The target was a transposase from Bacillota, possibly a single domain of the protein, and the binder was a 126-residue nanobody. Residues were numbered sequentially along each chain, without an antibody numbering scheme.

Target sequence: MKWDQIRNQYPERWVLVEALSAYSMNHKRNIEEMSVIAGYTNPKEAWSSYKNLHLLEPTRELYVFYTGNDYIEVIEQPFTGIRGLQ

Starting nanobody: EVQLQASGGGLVQAGGSLRLSCAASGRTSFVYAMAWFRQAPGKEREFVTAIIWSSGKTSYTDSVKGRFTISRDNAKNTVYLEMNSLKPEDTAVYYCATLPIGFVTNTYNERNYVYWGQGTQVTVSS

Co-folded model of the target and the binder:
Amino acid sequence: MKWDQIRNQYPERWVLVEALSAYSMNHKRNIEEMSVIAGYTNPKEAWSSYKNLHLLEPTRELYVFYTGNDYIEVIEQPFTGIRGLQ
Amino acid sequence: EVQLQASGGGLVQAGGSLRLSCAASGRTSFVYAMAWFRQAPGKEREFVTAIIWSSGKTSYTDSVKGRFTISRDNAKNTVYLEMNSLKPEDTAVYYCATLPIGFVTNTYNERNYVYWGQGTQVTVSS
């Protein structure tokens, strides 16, 4: 799913997603396609699920986004294994 | 889990300075960003400033730019807020909060923050 499709299906949610199609350019991770694992009304629930999957399968490219945002932007950092906001 | 301890509040005259501290303990590897929010009596809690833990990149709300400085000490897992040229409008309870790893959301929306400190009172008299 693309971000606009996810926002339509999961309005005002924290979504736990896995990147399916992504590329890095100019220190940004551009995520074109995602699989939605689950949507939550509460960030603590999304964090609990993210944490469990991340600890169990640390190689999966997982994120929590908030669908109230029109756009997502992932900034890559040198020497960090975790992608996040700048 | 992450625990946050905010400190350094107090009473100060307008034009004065204060330094707030927020010490993180527990599983601090789960921290992506740390932020300060504030709540004045009868008002909604508002974003003040944030720092991205890994990069040190900072952001500030417009009303505090040039007066407040956020910094970090990675060895102590502590974030500082240096507040200068304080105004009566800066009177509030100041809260520190964390944005966990994997949360790729804006840093200014309090709804995204999972772990919160108890707050510290700052009072600026004229």

The site combined a helical face of the target, including P43, K44, W47, Y50 and K51, with strand residues such as W14, Y63, V64 and F65. The starting nanobody met it mainly through CDR3, with further contacts from CDR1. All structures were modelled, and every statement about binding rested on a computed assessment of the interface, not on measurement. Each mutant was built on and compared with the baseline, the best design up to that point.

## Mutant 1: F30V and S55T

F30V in CDR1 with S55T in CDR2 was predicted to weaken binding greatly. Binder F30 had rested against target W47 and K51, while binder S55 only grazed target Q77. The mutant could not be placed reliably. Loss of the aromatic ring was a plausible cause, although the substitutions were not separated.

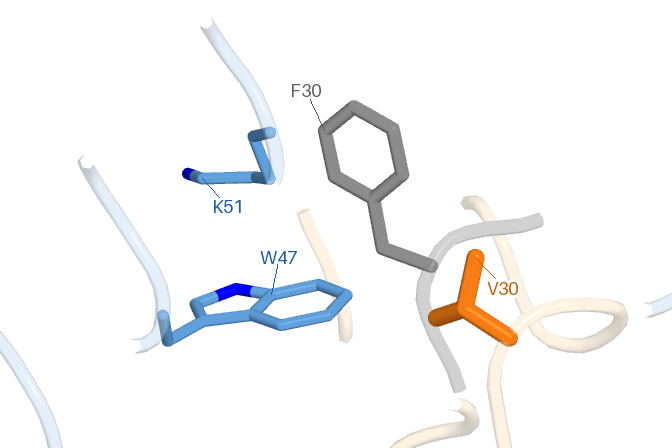
F30V beside target W47 and K51, with the old side chain in gray, the new one in orange and target residues in blue. Throughout, dashed lines are the polar contacts of just the one model drawn; the discussion ignores those that don't recur across predictions.

## Mutant 2: F30Y and Y32I

The CDR1 pair F30Y and Y32I left predicted binding about the same. Tyrosine kept the packing against target W47 and K51, suggesting room for a hydroxyl on the ring. Isoleucine gave up the contact of binder Y32 with target G84, and the pose shifted. The baseline was retained.

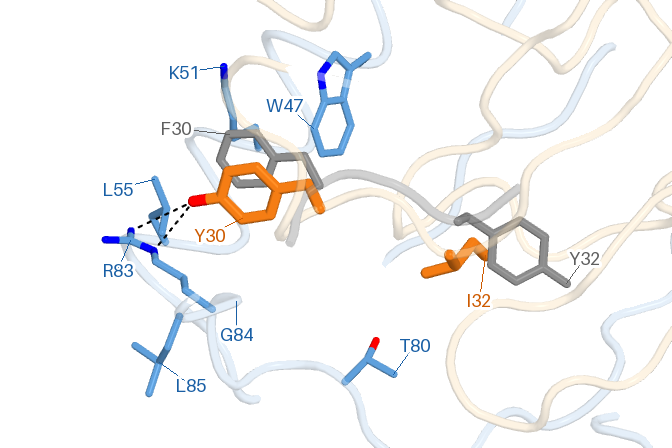
F30Y and Y32I with target W47, K51, G84 and nearby residues.

## Mutant 3: G102A

G102A in CDR3 was computed to be unfavorable. The glycine had formed a backbone-to-backbone hydrogen bond with target V64, and with alanine no dependable pose emerged. Such a close approach of two main chains may have left no space for even a methyl group.

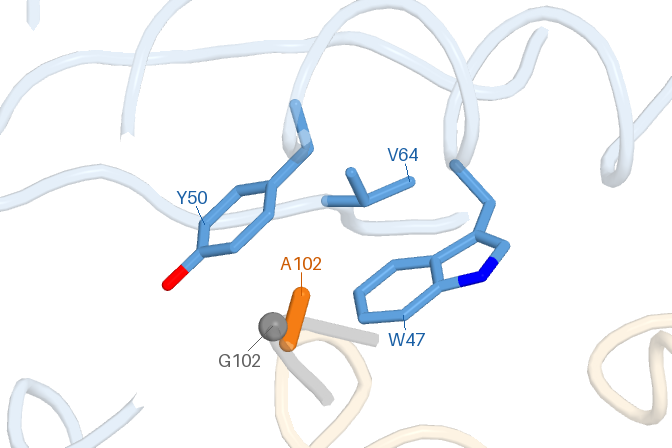
G102A near target W47, Y50 and V64.

## Mutant 4: G102I and R111H

Combining G102I and R111H in CDR3 gave a large predicted loss and an uncertain binding mode. A branched side chain probably obstructed the backbone pairing with target V64. Binder R111 had also packed against target W14, so either substitution could have contributed.

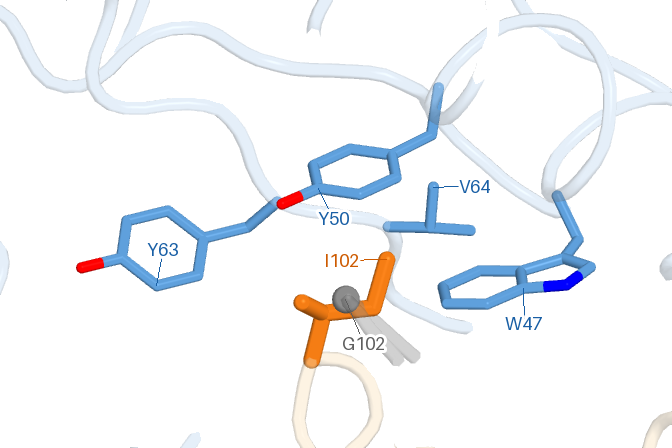
G102I near target W47, Y50, Y63 and V64.

## Mutant 5: Y32A

Y32A was expected neither to help nor to hurt, and was not kept. Alanine lost the contact with target G84 and merely brushed target Q77. As the pose shifted, binder V104 exchanged target V74 for Q77. The tyrosine apparently contributed little that a rearrangement could not replace.

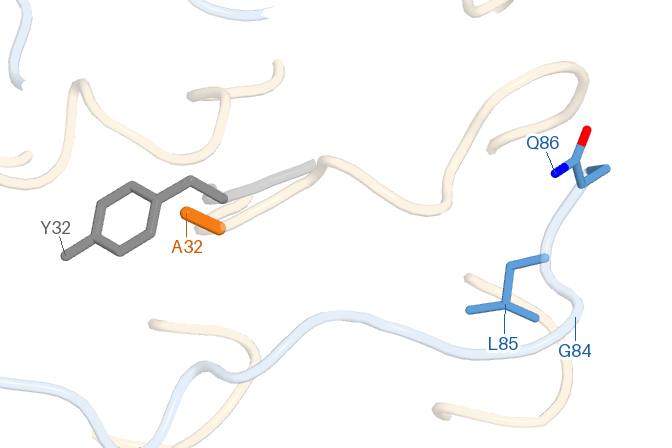
Y32A with target G84, L85 and Q86.

## Mutant 6: F103K

F103K in CDR3 was computed to be strongly unfavorable. The phenylalanine had nestled among target P43, A46, W47 and V64, and the lysine mutant had no trustworthy placement. A charged amine was presumably a poor fit for this nonpolar pocket.

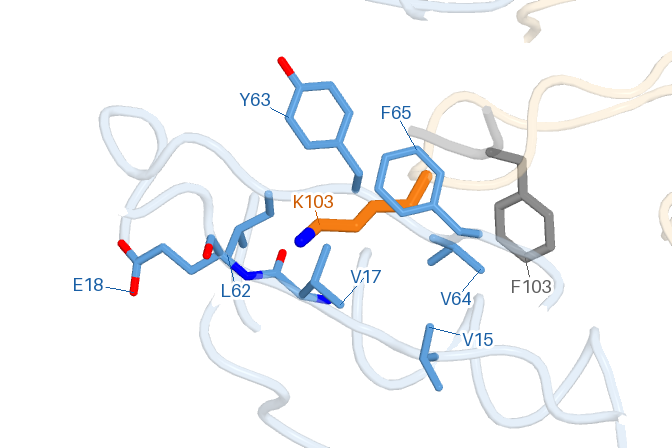
F103K, laid onto the earlier design's pose, with target residues including Y63, V64 and F65.

## Mutant 7: F103Y

A large predicted loss followed F103Y. The ring that had lain against target P43, A46, W47 and V64 was preserved, yet the pose became unreliable. The pocket seemed to lack either space or a hydrogen-bonding partner for the added hydroxyl.

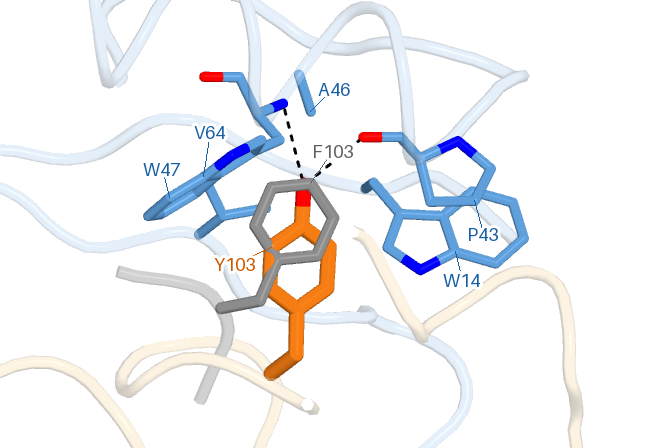
F103Y among target W14, P43, A46, W47 and V64.

## Mutant 8: Y32F

Y32F was predicted to strengthen binding and became the baseline. The ring moved from target G84 to target I75 and Q77. Binder V104 and T105 gained hydrogen bonds to the backbone of target I75 and E73, respectively, while binder Y115 lost its hydrogen bond to target W47. Removing the hydroxyl while keeping the ring may have allowed a packing arrangement unavailable to alanine or isoleucine.

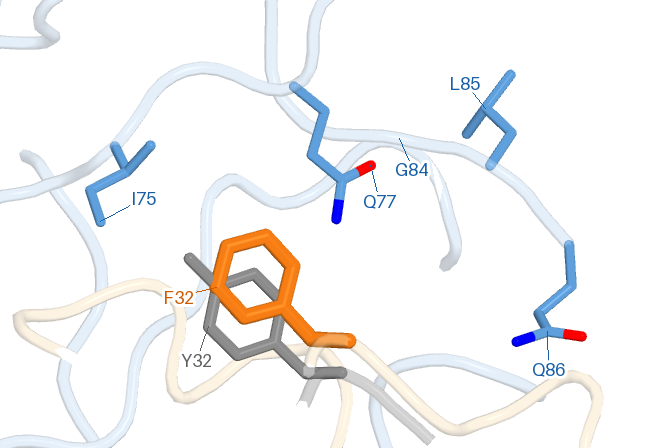
Y32F with target I75, Q77, G84, L85 and Q86.

## Mutant 9: S55N and P100F

S55N with the CDR3 substitution P100F made no appreciable predicted difference and was set aside. Asparagine lost the serine's contact with target P78, and phenylalanine packed on target W47 as proline had. Binder F30 and I101 gained contacts with target L55 and H54, respectively. These may have been offset by lost contacts with target Y63, E73 and W14, and by binder R27 approaching the like-charged target K51.

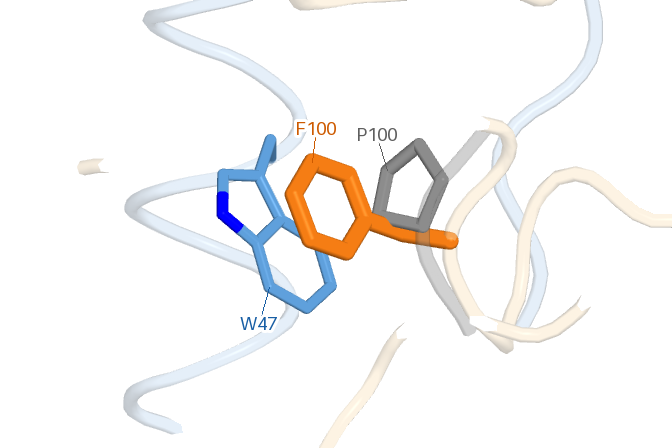
P100F beside target W47.

## Mutant 10: N106Y

N106Y in CDR3 was expected to hurt binding. Asparagine had only skimmed target N69, E73 and I75, whereas tyrosine packed on target N69 and hydrogen-bonded to the backbone of target Y71. Binder F30 gained target L55, but binder F103 lost target A46. The new contacts did not explain the loss, though a less snug fit of F103 might have contributed.

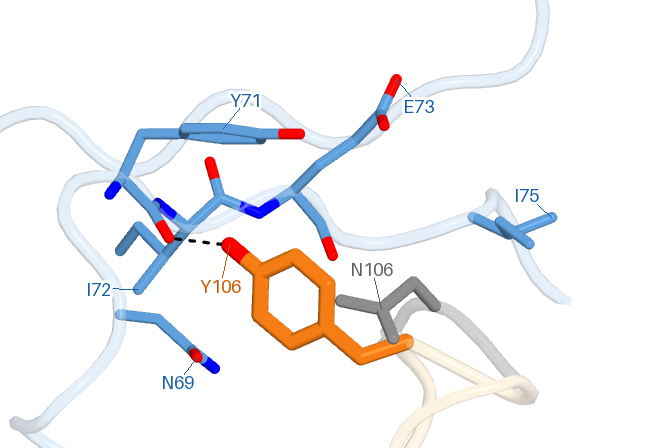
N106Y with target N69, Y71, I72, E73 and I75.

## Mutant 11: G102N and R111E

G102N with R111E was predicted to weaken binding sharply, and no credible pose was found. Asparagine added bulk where the glycine had paired with target V64. Glutamate reversed the charge of an arginine that had packed against and hydrogen-bonded to target W14 and Y66. Either change could have been responsible.

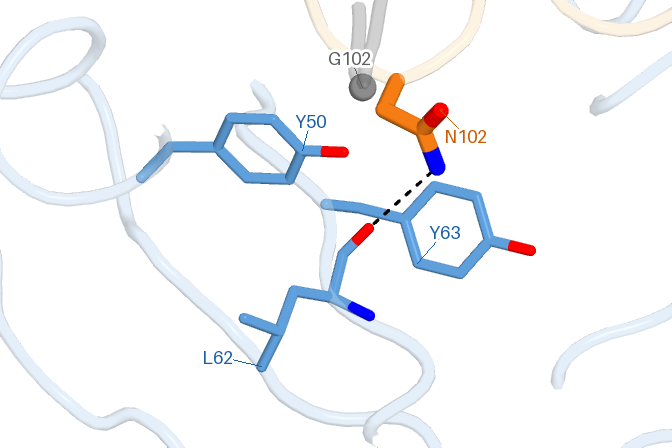
G102N near target Y50, L62 and Y63.

## Mutant 12: N106Y and N109V

N106Y with N109V, both in CDR3, produced a large predicted gain, and both entered the baseline. Valine abandoned the hydrogen bond from binder N109 to target N69 and made no lasting contact. The pose shifted, and binder Y106 now lay against target L85 and Q86. Binder F103 gained target W14 and P43, and binder F30 gained target L55, while hydrogen bonds to the backbone of target I75, E73 and W14 disappeared.

Because N106Y alone had been unfavorable, N109V made the difference in this context, perhaps by releasing the loop so that the tyrosine could reach a better surface. N109V was not examined alone.

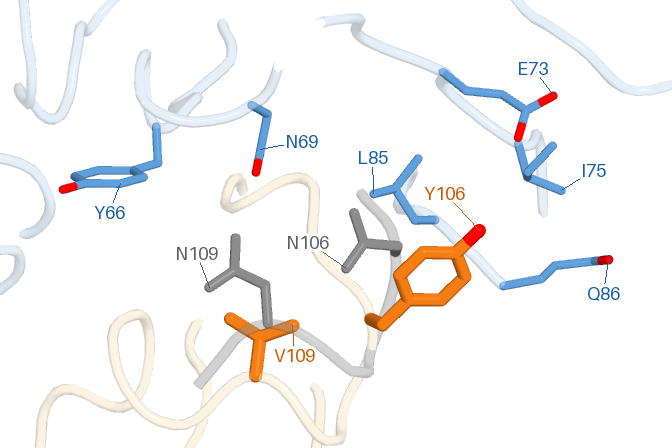
N106Y and N109V with target N69, L85, Q86 and surrounding residues.

## Mutant 13: R27L and I101A

R27L in CDR1 with I101A in CDR3 was computed to be highly unfavorable, leaving the pose unresolved. Binder R27 had made no stable contact, whereas binder I101 had packed against target W47, Y50 and I82. Loss of that hydrophobic bulk was the likelier cause, but was not isolated.

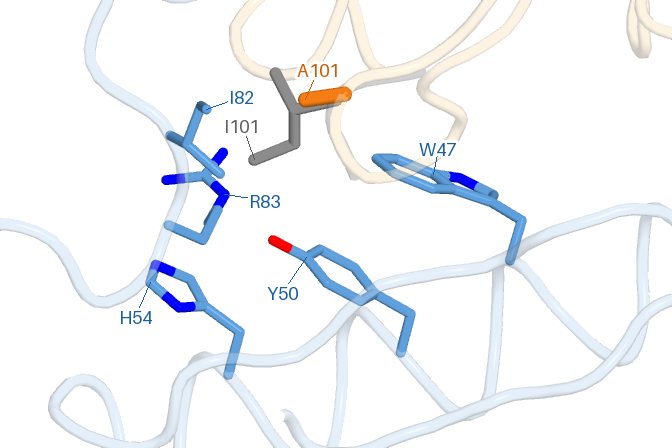
I101A with target W47, Y50, H54, I82 and R83.

## Mutant 14: S55N

S55N was computed to be neutral, so the baseline stood. Serine had no persistent contact, and asparagine only grazed target Q77 and Q86, while binder V104 lost target G84. This CDR2 position appeared peripheral.

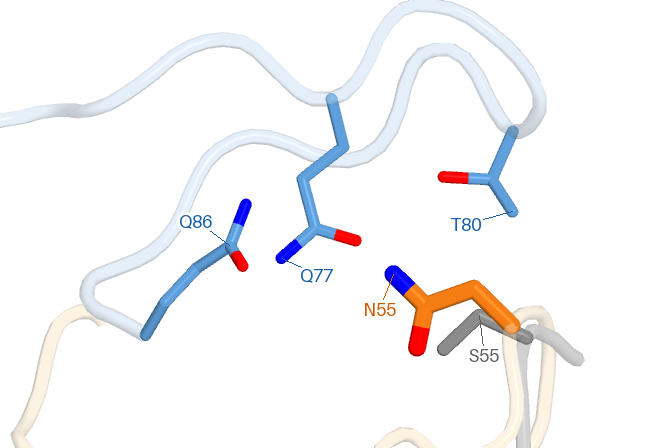
S55N near target Q77, T80 and Q86.

## Mutant 15: V104H and N112G

The CDR3 substitutions V104H and N112G were expected to hurt considerably. Valine had packed against target Y63, F65, V74, G84 and L85 and paired with the backbone of target V64. Histidine kept only V74, and glycine lost the hydrogen bond of binder N112 to target W14. The pose shifted, and binder Y106 left target L85 and Q86. The larger, polar histidine probably fitted poorly, although the glycine may have shared the blame.

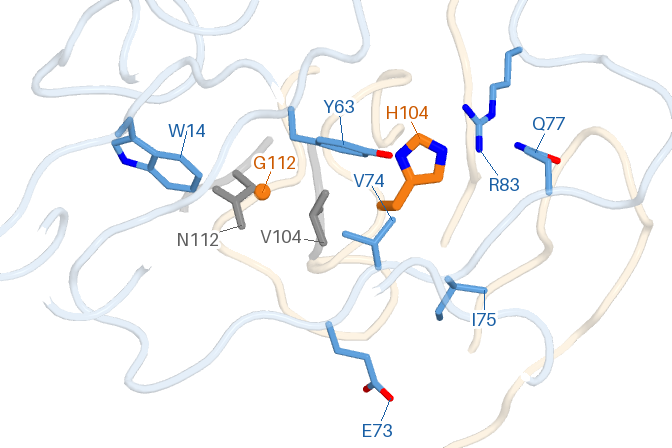
V104H and N112G with target residues including W14, Y63 and V74.

## Mutant 16: F103Y and Y106F

F103Y with Y106F brought a steep predicted loss and no convincing pose. Binder F103 had contacted target W14, P43, A46, W47 and V64, and binder Y106 had contacted target L85 and Q86. The earlier result for F103Y alone suggested that its hydroxyl was again at fault, leaving the effect of Y106F unknown.

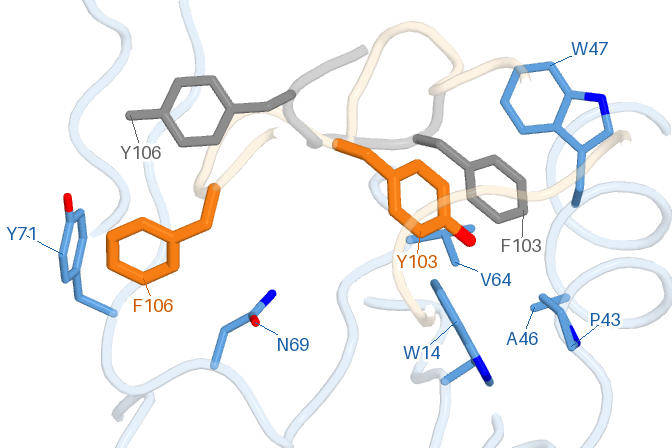
F103Y and Y106F with target W14, W47, V64, N69 and nearby residues.

## Mutant 17: S55N and P100F

On the updated baseline, S55N with P100F was predicted to strengthen binding, and both were carried forward. Asparagine lightly touched target Q77, and phenylalanine replaced proline against target W47. Binder F30 gained target H54, while binder Y115 lost target W47. Since S55N alone had been neutral, P100F was the probable contributor, perhaps through broader aromatic packing. The same pair had been neutral in mutant 9, so its benefit depended on the background.

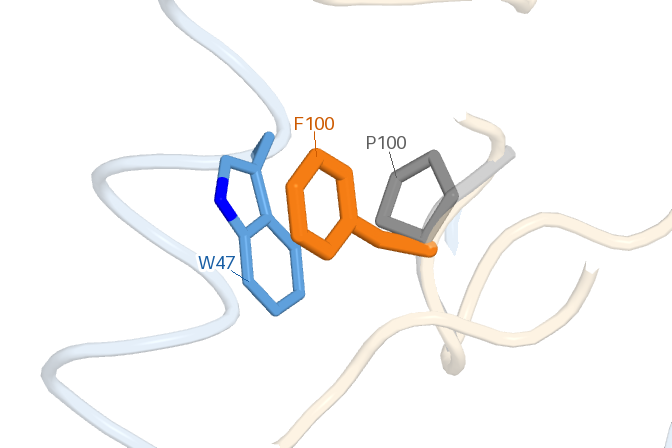
P100F against target W47.

## Mutant 18: Y106N and V114A

Y106N with V114A in CDR3 was computed to be very unfavorable, and the nanobody could not be positioned with confidence. The pair removed the ring lying on target L85 and Q86 and shortened a valine packed against target P43, K44 and W47. Either loss could have destabilized the interface.

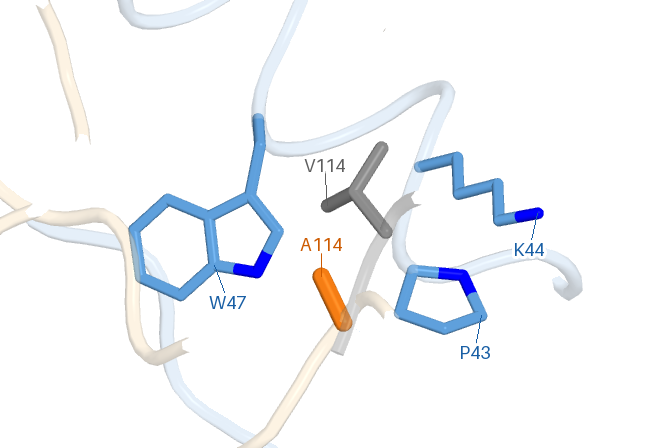
V114A with target P43, K44 and W47.

## Mutant 19: V114A

V114A alone was predicted to weaken binding severely, with no reliable pose. Alanine was presumably too short to cover target P43, K44 and W47 as valine had. This substitution was therefore enough to account for the preceding result.

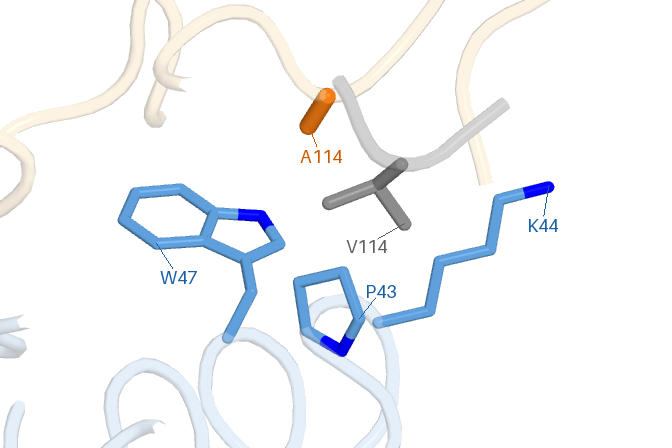
The single substitution V114A beside target P43, K44 and W47.

## Final design and preferences of the target

Mutant 17 was the best design overall, carrying Y32F, S55N, P100F, N106Y and N109V. Its interface was modelled with confidence, and its predicted gain over the start was large.

Final nanobody: EVQLQASGGGLVQAGGSLRLSCAASGRTSFVFAMAWFRQAPGKEREFVTAIIWSNGKTSYTDSVKGRFTISRDNAKNTVYLEMNSLKPEDTAVYYCATLFIGFVTYTYVERNYVYWGQGTQVTVSS

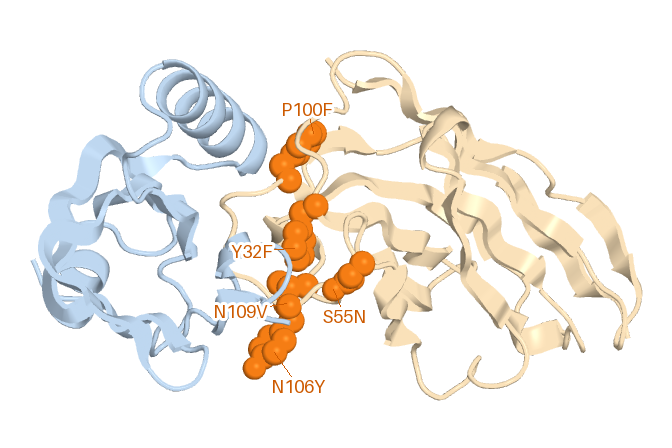
The final complex, with the target in pale blue, the binder in pale orange and side chains differing from the start as orange spheres.

The predictions favored a largely hydrophobic CDR3 gathered around target W47 and paired with the backbone of target V64. The clearest preferences in the binder were for glycine at 102, phenylalanine at 103 in the nonpolar pocket, and valine at 114 against the target helix. Paired substitutions also supported keeping the aliphatic I101 and V104, and the contacts of R111 and N112 with target W14.

Around this core, the models favored aromatic binder residues at 30 and 100 against target W47, and phenylalanine at 32, which finally rested on target I82. Tyrosine at 106 was favored only alongside N109V, while position 55 appeared to matter little. The predictions argued against adding a side chain at 102, placing a charge or hydroxyl at 103, or trimming the hydrophobic side chains that covered target W47.